Designing a minibinder against a Bacteroidota four helix bundle protein

A phenylalanine sits at the heart of this site, offering a flat, oily ring on a helical surface edged with arginines and glutamates. The target is a four helix bundle protein from Bacteroidota, possibly one domain of a larger chain, and the binder has 67 residues. All the structures and binding effects described here come from computation rather than measurement.

Target sequence: MNDFRFQQLKIWQESVEIMKPLYEFAERVSLQKYYKFAEQLRSAGLSISNNIAEGSGSASDKDFANFLNISRRSVFECANMMFIFEKFGFISSSEMEETNTKLLKLSAQISSFRRTLK

Starting binder sequence: MTRREYRKLSYDEAKAAYARLLQEMAEVDDEDDERIDKLLDDLEYVLALIRYKRNGGGFFSPDDDDD

Modelled complex:
């Protein structure tokens, strides 16, 4: 069993769950040969959970909070790409709205958790 | 912009407002919690409005006191 502390964090768990639709959308555009769009979405999506996990290993709450800032910004990078994907017809309006709702909720959770570290 | 002002936007105007709010979030100071919270609230409201206006104005539950 993997006992890393970050696995117990709700924000980490939710960041992993959000990767499922993001990965699906990236694969969809990759199959259409839009490789740069796919690569950027995968990178931004992974950055969310990676920064939460890396920050959880920090010796100080200040360093953890800084990693959470990076994670929060990656959430909005994903939200921007959902808007772009919908505008270009890669995903439906319903898919964009549903995914961005989850991304905004995750951002709020990250911000709330970050405030406990001050 | 107030929720009443957002409610009056067309579907296309609401999508433009959402994009502007995302840009504001990209530029916000990471330490400005009050501004970040305000932007999140506005983003959530405008996203719900986009869904409402796309569906032809069905039920819109996030804010009942605007009109």
């Amino acid at each position: 069993m993997n006992d890393f502390r970050f696995q117990q964090l709700k924000i980490w768990q939710e960041s992993v769950e959000i990767m499922k639709p993001l990965y699906e959308f990236a694969e969809r555009v990759s199959l259409q040969k839009y490789y740069k769009f796919a690569e950027q979405l995968r990178s931004a999506g992974l950055s969310i959970s990676n920064n939460i996990a890396e920050g959880s290993g920090s010796a100080s709450d200040k360093d953890f909070a800084n990693f959470l800032n990076i994670s929060r910004r990656s959430v909005f990078e994903c939200a921007n790409m959902m808007f772009i994907f919908e505008k270009f017809g890669f995903i439906s309006s319903s898919e964009m709205e549903e995914t961005n709702t989850k991304l905004l909720k995750l951002s709020a959770q990250i911000s709330s958790f970050r405030r406990t570290l001050k | 912009m107030t929720r009443r002002e957002y409610r009056k936007l067309s579907y296309d105007e609401a999508k433009a407002a959402y994009a502007r709010l995302l840009q504001e979030m990209a530029e916000v100071d990471d330490e400005d919690d009050e501004r970040i919270d305000k932007l999140l609230d506005d983003l959530e409201y405008v996203l719900a409005l986009i869904r409402y206006k796309r569906n032809g104005g069905g039920f819109f539950s996030p804010d009942d006191d605007d009109d």

That ring is the target's Phe76. The binder approaches with its second helix, its third helix and the acidic loop between them. Every substitution is in the binder, and every residue numbered 69 or higher belongs to the target. Each round modifies the running best, which at first is the starting design.

1. In the binder's second helix, Lys15 rests against the target's Phe83 and forms a salt bridge with Glu86, while Ala26 hydrogen-bonds to Arg73 through its backbone. Is the binder with K15R+A26L stronger or weaker? Stronger, by prediction, and both substitutions are carried forward. Arg15 keeps the salt bridge, Leu26 keeps the backbone bond and reaches Phe76, and the binder's Arg51 gains a hydrogen bond to Thr101. Covering more of the ring may help, but neither substitution can be credited alone.

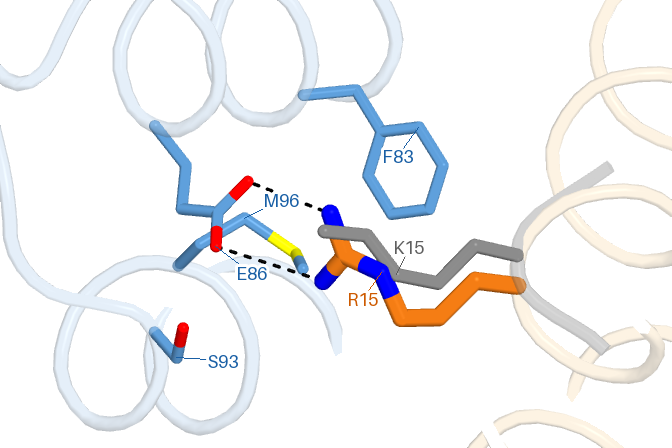
K15R is shown near Phe83 and Glu86, with the old side chain gray, the new one orange and target residues blue. Dashes in these pictures mark polar contacts in a single prediction; only those that persist from model to model count as bonds in the text.

2. The binder's Met25 and Leu26 both lean on Phe76, while Tyr6 and Asn55 have no lasting hold on the target. Does Y6F+M25Q+L26F+N55G give better affinity than the running best has? No, predicted affinity is poorer. Gln25 adds a hydrogen bond to Arg72, and Phe26 spreads across Phe76, Glu77 and Asn80, so the contacts do not explain the loss.

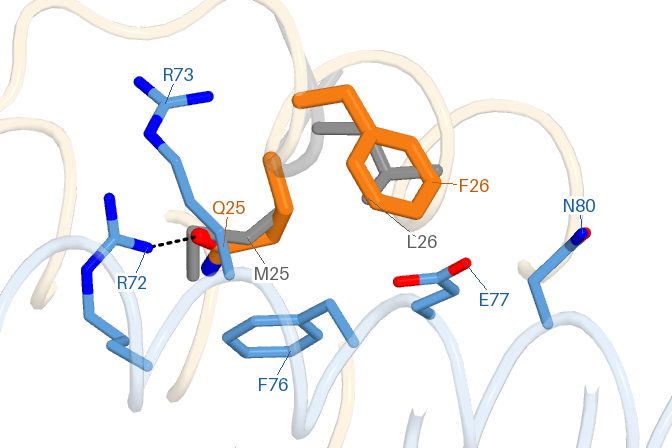
L26F and M25Q are shown with the target's Arg72, Phe76, Glu77 and Asn80.

3. Leu40, in the binder's third helix, lies against Leu104, Ser107 and Ala108. If we introduce L40R, does binding go down? No, it is predicted to go up, and Arg40 joins the running best. It still meets Ser107 and Ala108, and now hydrogen-bonds to Ser107 and Ser111. Arginine probably suits this partly polar patch because its long stem can pack while its tip engages hydroxyls that leucine cannot bond with.

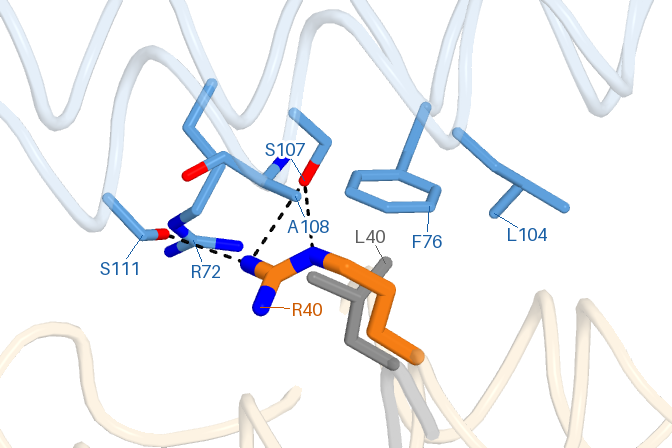
L40R is shown with the target's Leu104, Ser107, Ala108 and Ser111.

4. The binder's Asp30 pairs with Arg72 and Arg73, Asp33 with Arg114, and Arg54 with Glu97, while Leu47 nestles against Glu97, Asn100 and Thr101. Would D30E+D33Q+L47M+R54E strengthen the grip? No, the modelled grip is far weaker, and no reliable bound arrangement emerges. Removing the charge at 33 and placing an acid opposite Glu97 are plausible causes, though neither is tested separately.

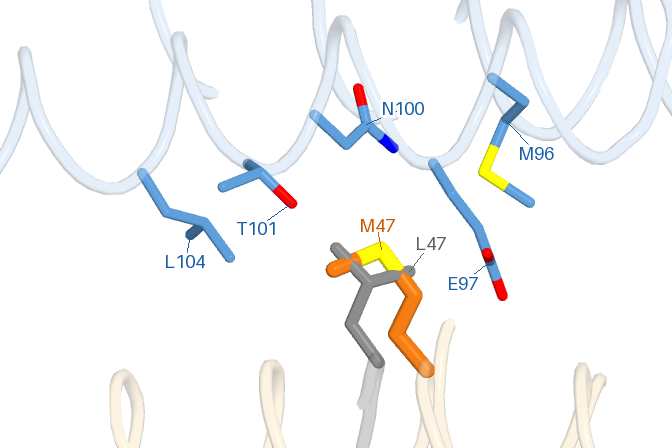
L47M is shown with the target's Met96, Glu97, Asn100 and Thr101.

5. The binder's Arg15 and Arg54 bridge to Glu86 and Glu97, Leu26 touches Phe76 and Glu77, and Ile36 touches Arg72. What is R15I+L26Y+I36Q+R54Y likely to do to binding? It is predicted to diminish it greatly, leaving the binder's placement uncertain. Neither isoleucine nor tyrosine can replace an arginine's charge, which may matter, although the other substitutions could share the blame.

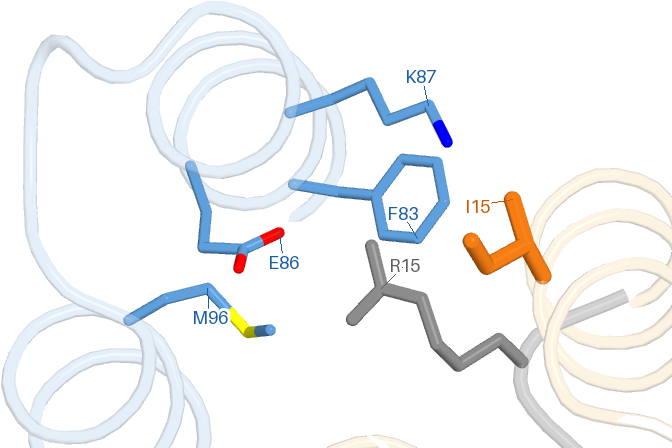
R15I is shown with the target's Phe83, Glu86 and Lys87.

6. The binder's Met25 and Leu26 cover Phe76, Glu31 pairs with Arg114, and Arg40 bonds to Ser107 and Ser111. Does the binder with M25F+L26S+E31G+R40L come out stronger or weaker? Much weaker, in the prediction. Phe25 meets Arg72 and Phe76, but Ser26 loses touch with the target, Gly31 only grazes Arg114, and Leu40 gives up the serine bonds. Reversing round 3 probably accounts for part of the drop.

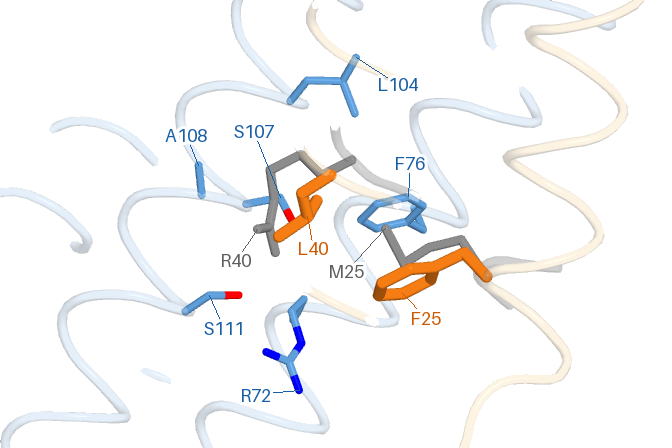
R40L and M25F are shown with the target's Arg72, Phe76, Ser107 and Ser111.

7. The binder's Arg40 again starts out bonded to Ser107 and Ser111. Does R40Y offer better affinity than the running best? No, computed affinity is far poorer. Tyr40 touches a broad patch, including Phe76 and Leu104, and bonds to the backbone of Ser107, but the bonds to the serine side chains disappear. The binder's Ile36 and Glu44 also lose their contacts. A rigid ring seems a poor replacement for a flexible, charged side chain here, however much surface it covers.

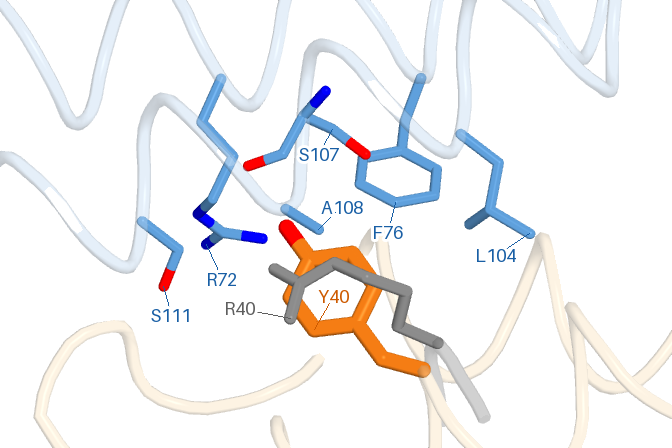
R40Y is shown with the target's Phe76, Leu104, Ser107 and Ser111.

8. The binder's Glu44 lies against Leu104, while Glu5, Lys53 and Asn55 make no consistent contact. If we introduce E5Q+E44T+K53R+N55L, does binding go down? No, the prediction has it rising, and the whole set is carried forward. Thr44 only brushes Leu104, and the others still do not engage the target. Taking a charge away from an oily neighbour might help, as might changes within the binder's fold, but the contacts offer no clear explanation.

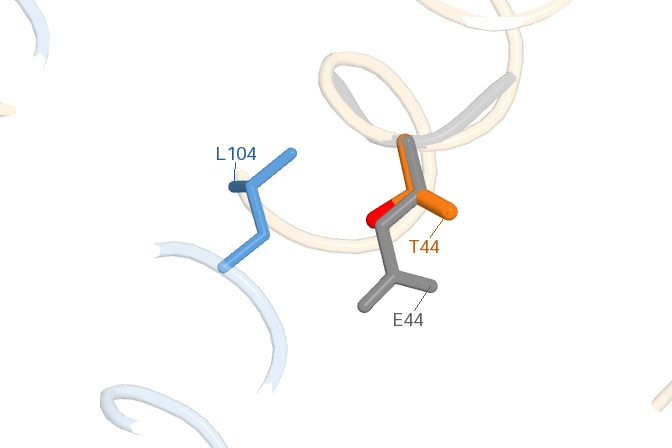
E44T is shown beside the target's Leu104.

9. Ala19, in the binder's second helix, just grazes Phe83. Would A19V strengthen the grip on the target? No, predicted binding stays roughly where it was, so alanine remains. Valine does settle against the ring, but the binder's Leu26 loses its contact with Asn80. Perhaps the gain and loss cancel, or perhaps both are minor.

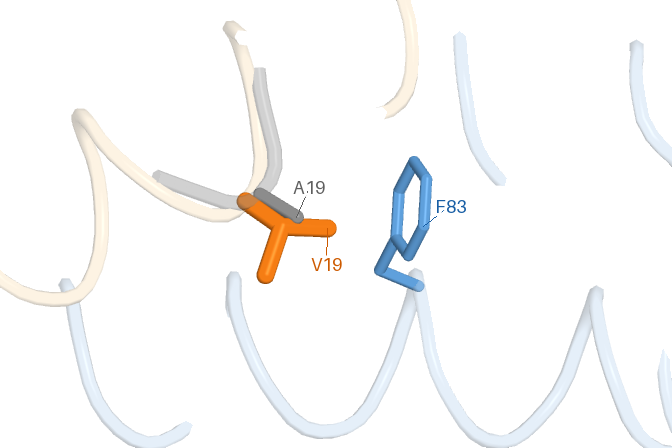
A19V is shown beside the target's Phe83.

10. The binder's Arg15 engages Phe83 and Glu86, and Arg40 now bonds to the backbone of Ser107 as well as both serine side chains. Arg3 and Gly56 have no regular partners. What is R3K+R15K+R40E+G56N likely to do to binding? Diminish it, according to the prediction. Lys15 preserves the arginine's contacts, while Glu40 keeps the serine side-chain bonds but loses the backbone bond. That points tentatively to position 40, since a carboxylate cannot donate a hydrogen bond to a backbone carbonyl.

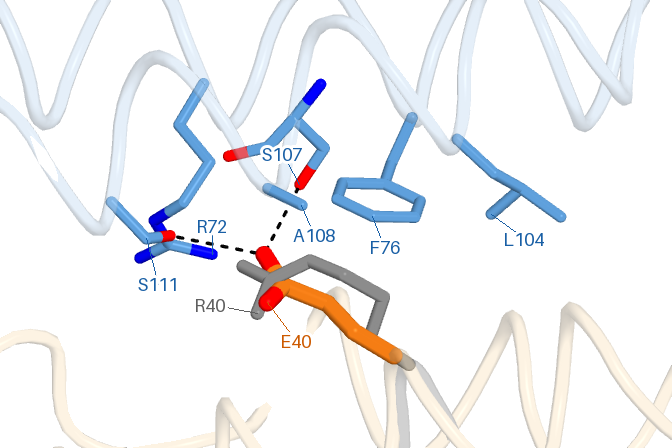
R40E is shown with the target's Ser107, Ala108 and Ser111.

11. The binder's Leu22 fits against Ala79, and Ile50 scarcely reaches Glu97. Is the binder with L22Y+I50Y stronger or weaker? Far weaker, as modelled. Tyr22 makes new hydrogen bonds in the stretch from Phe76 to Asn80, and Tyr50 meets Glu97, but Leu26 loses its side-chain contacts. Crowding by the larger ring at 22 is one reasonable reading, though the pair is not separated.

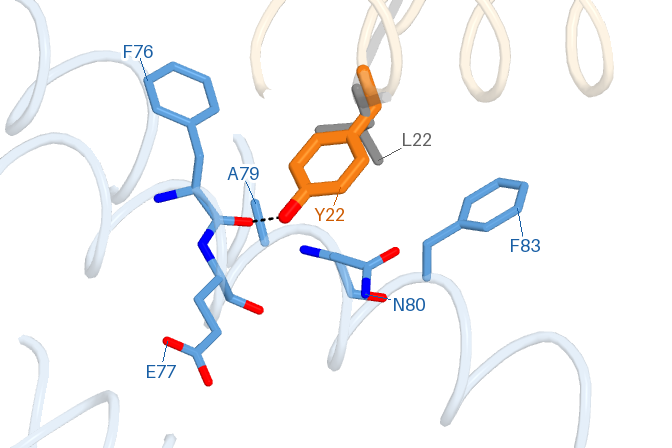
L22Y is shown with the target's Phe76, Glu77, Ala79 and Asn80.

12. The binder's Arg15 lies along Phe83 and ends in a salt bridge with Glu86. Does R15A give better affinity than the running best has? No, poorer affinity is predicted. Alanine loses the bridge and hardly reaches the ring. This lone substitution suggests that the position benefits from length, positive charge or both.

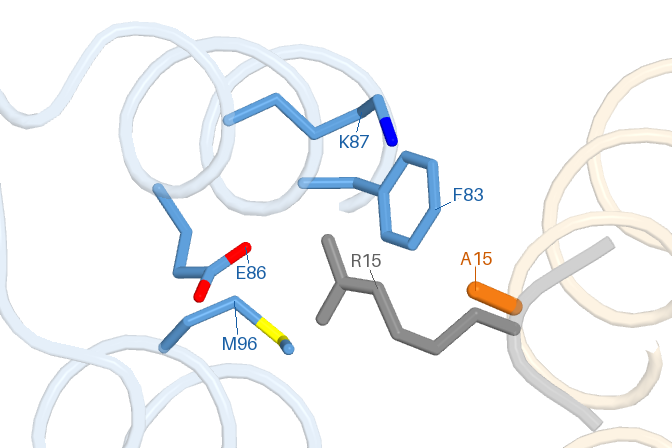
R15A is shown with the target's Phe83 and Glu86.

13. The binder's Leu26 spans Phe76, Glu77 and Asn80, Glu27 skims Arg73, Arg40 holds the serines, and Leu47 sits among Met96, Glu97, Asn100 and Thr101. If we introduce L26F+E27L+R40K+L47Y, does binding go down? Yes, predicted binding drops sharply, with no trustworthy docking to inspect. Tyrosine may be too large for the space at 47, and lysine may serve less well at 40, but both ideas are conjecture.

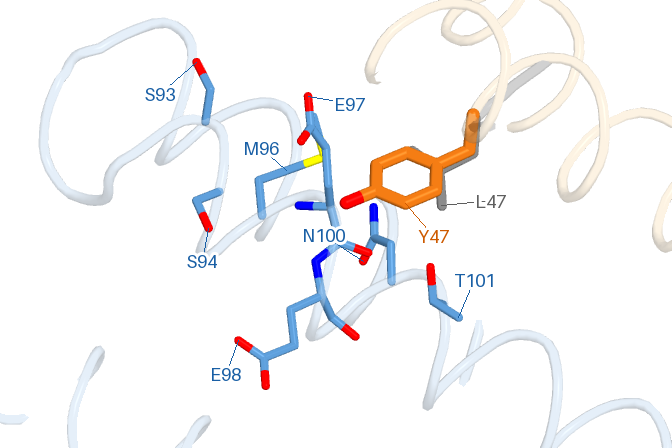
L47Y, laid onto the running best's pose, is shown with the target's Met96, Glu97, Asn100 and Thr101.

14. The binder's Arg15 meets Phe83 and Glu86, and Arg40 meets Ser107, Ala108 and Ser111. Would R15H+R40E strengthen the grip? No, it is predicted to weaken it severely. His15 touches Phe83 without bridging to Glu86, and Glu40 again lacks the backbone bond. The drop exceeds that of round 10, where lysine kept the bridge. This hints that charge at 15 matters, though those variants also differ elsewhere.

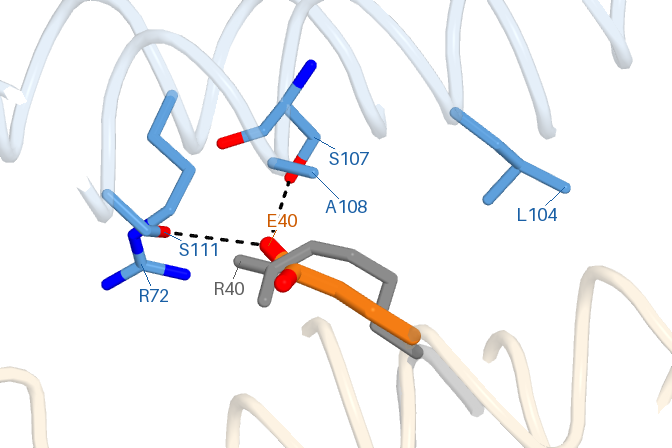
R40E is shown with the target's Arg72, Ser107 and Ser111.

15. The binder's Leu26 bonds to Arg73 through its backbone and lays its side chain over Phe76, Glu77 and Asn80. What is L26H likely to do to binding? Likely nothing, as the prediction is about level, and leucine stays. His26 keeps only the backbone bond, and the binder's Leu22 slips off Ala79. Leucine's packing therefore appears dispensable, a reason for caution about crediting it in round 1.

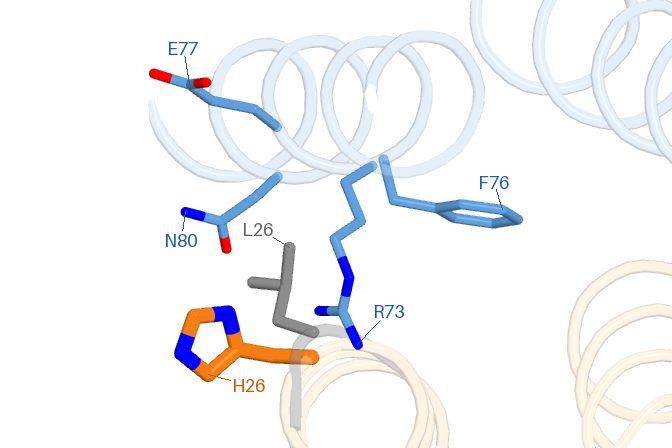
L26H is shown with the target's Arg73, Phe76, Glu77 and Asn80.

16. Tyr18, in the binder's second helix, rests on Phe83 and hydrogen-bonds to Asn100. Is the binder with Y18R stronger or weaker? The computed binding is much weaker. Arg18 still touches Phe83 but loses Asn100, and the binder's Arg15, Leu22 and Leu26 each give up some packing. Tyrosine probably both links the two target residues and helps seat the whole helix.

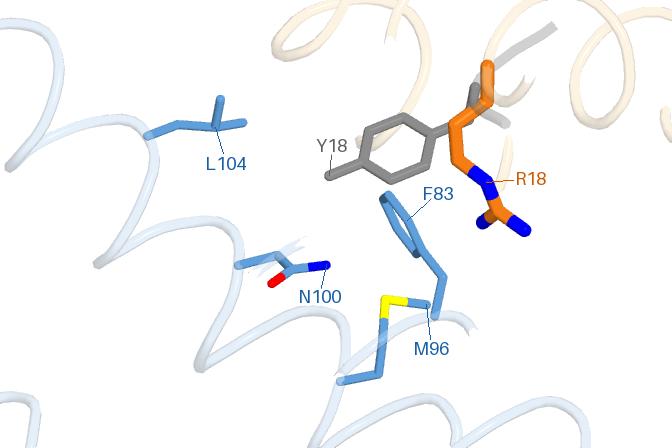
Y18R is shown with the target's Phe83, Met96 and Asn100.

17. The binder's Arg40 bonds to Ser107 and Ser111, and Leu47 contacts Met96, Glu97, Asn100 and Thr101. Does R40K+L47I give better affinity than the running best has? No, far poorer affinity is expected. Lys40 keeps its bonds to Ser111 and the Ser107 backbone but misses the Ser107 side chain, while Ile47 no longer reaches Asn100 or Thr101. Lysine's smaller tip, isoleucine's earlier branching or both could be responsible.

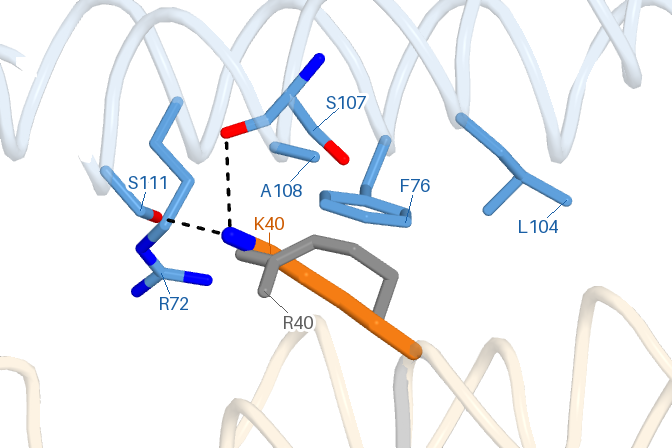
R40K is shown with the target's Phe76, Ser107, Ala108 and Ser111.

The best design overall is the one from round 8, carrying E5Q+K15R+A26L+L40R+E44T+K53R+N55L. It is predicted to bind far better than the starting design, with a confidently modelled interface.

Final binder sequence: MTRRQYRKLSYDEARAAYARLLQEMLEVDDEDDERIDKLRDDLTYVLALIRYRRLGGGFFSPDDDDD

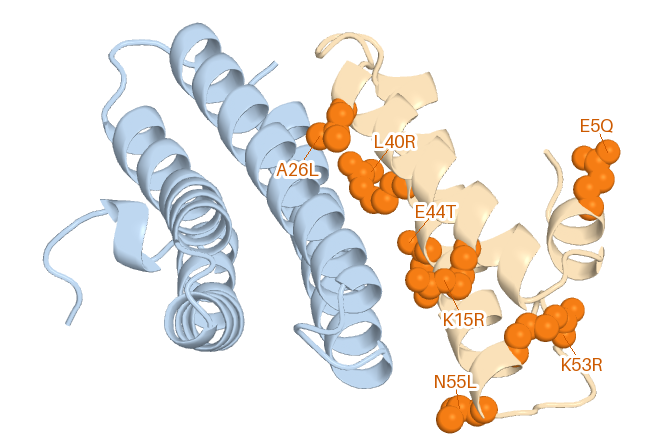
The final complex is shown with the target pale blue, the binder pale orange and the side chains that differ from the start as orange spheres.

So what does this target want from a binder? The predictions most clearly favor arginine at binder position 40 for the target's Ser107 and Ser111, tyrosine at 18 for Phe83 and Asn100, and a long, positive side chain at 15 for Phe83 and Glu86. Less directly, they favor leucine at 22 against Ala79 and at 47 near Asn100 and Thr101. The binder's Met25, Leu26 and Leu43 cover Phe76, though histidine does about as well at 26.

Around that centre, the favored design pairs opposite charges. The binder's Asp30, Glu31, Asp33 and Asp37 face the target's Arg72, Arg73, Arg114 and Arg115, and its Arg54 faces Glu97, although none of these pairs is tested alone. The predictions argue against replacing Tyr18 with arginine, trimming position 15 or putting tyrosine at 40. More tentatively, they discourage disrupting the salt bridges or forcing large rings into positions 22 and 47, since added contacts often come with poorer predicted binding.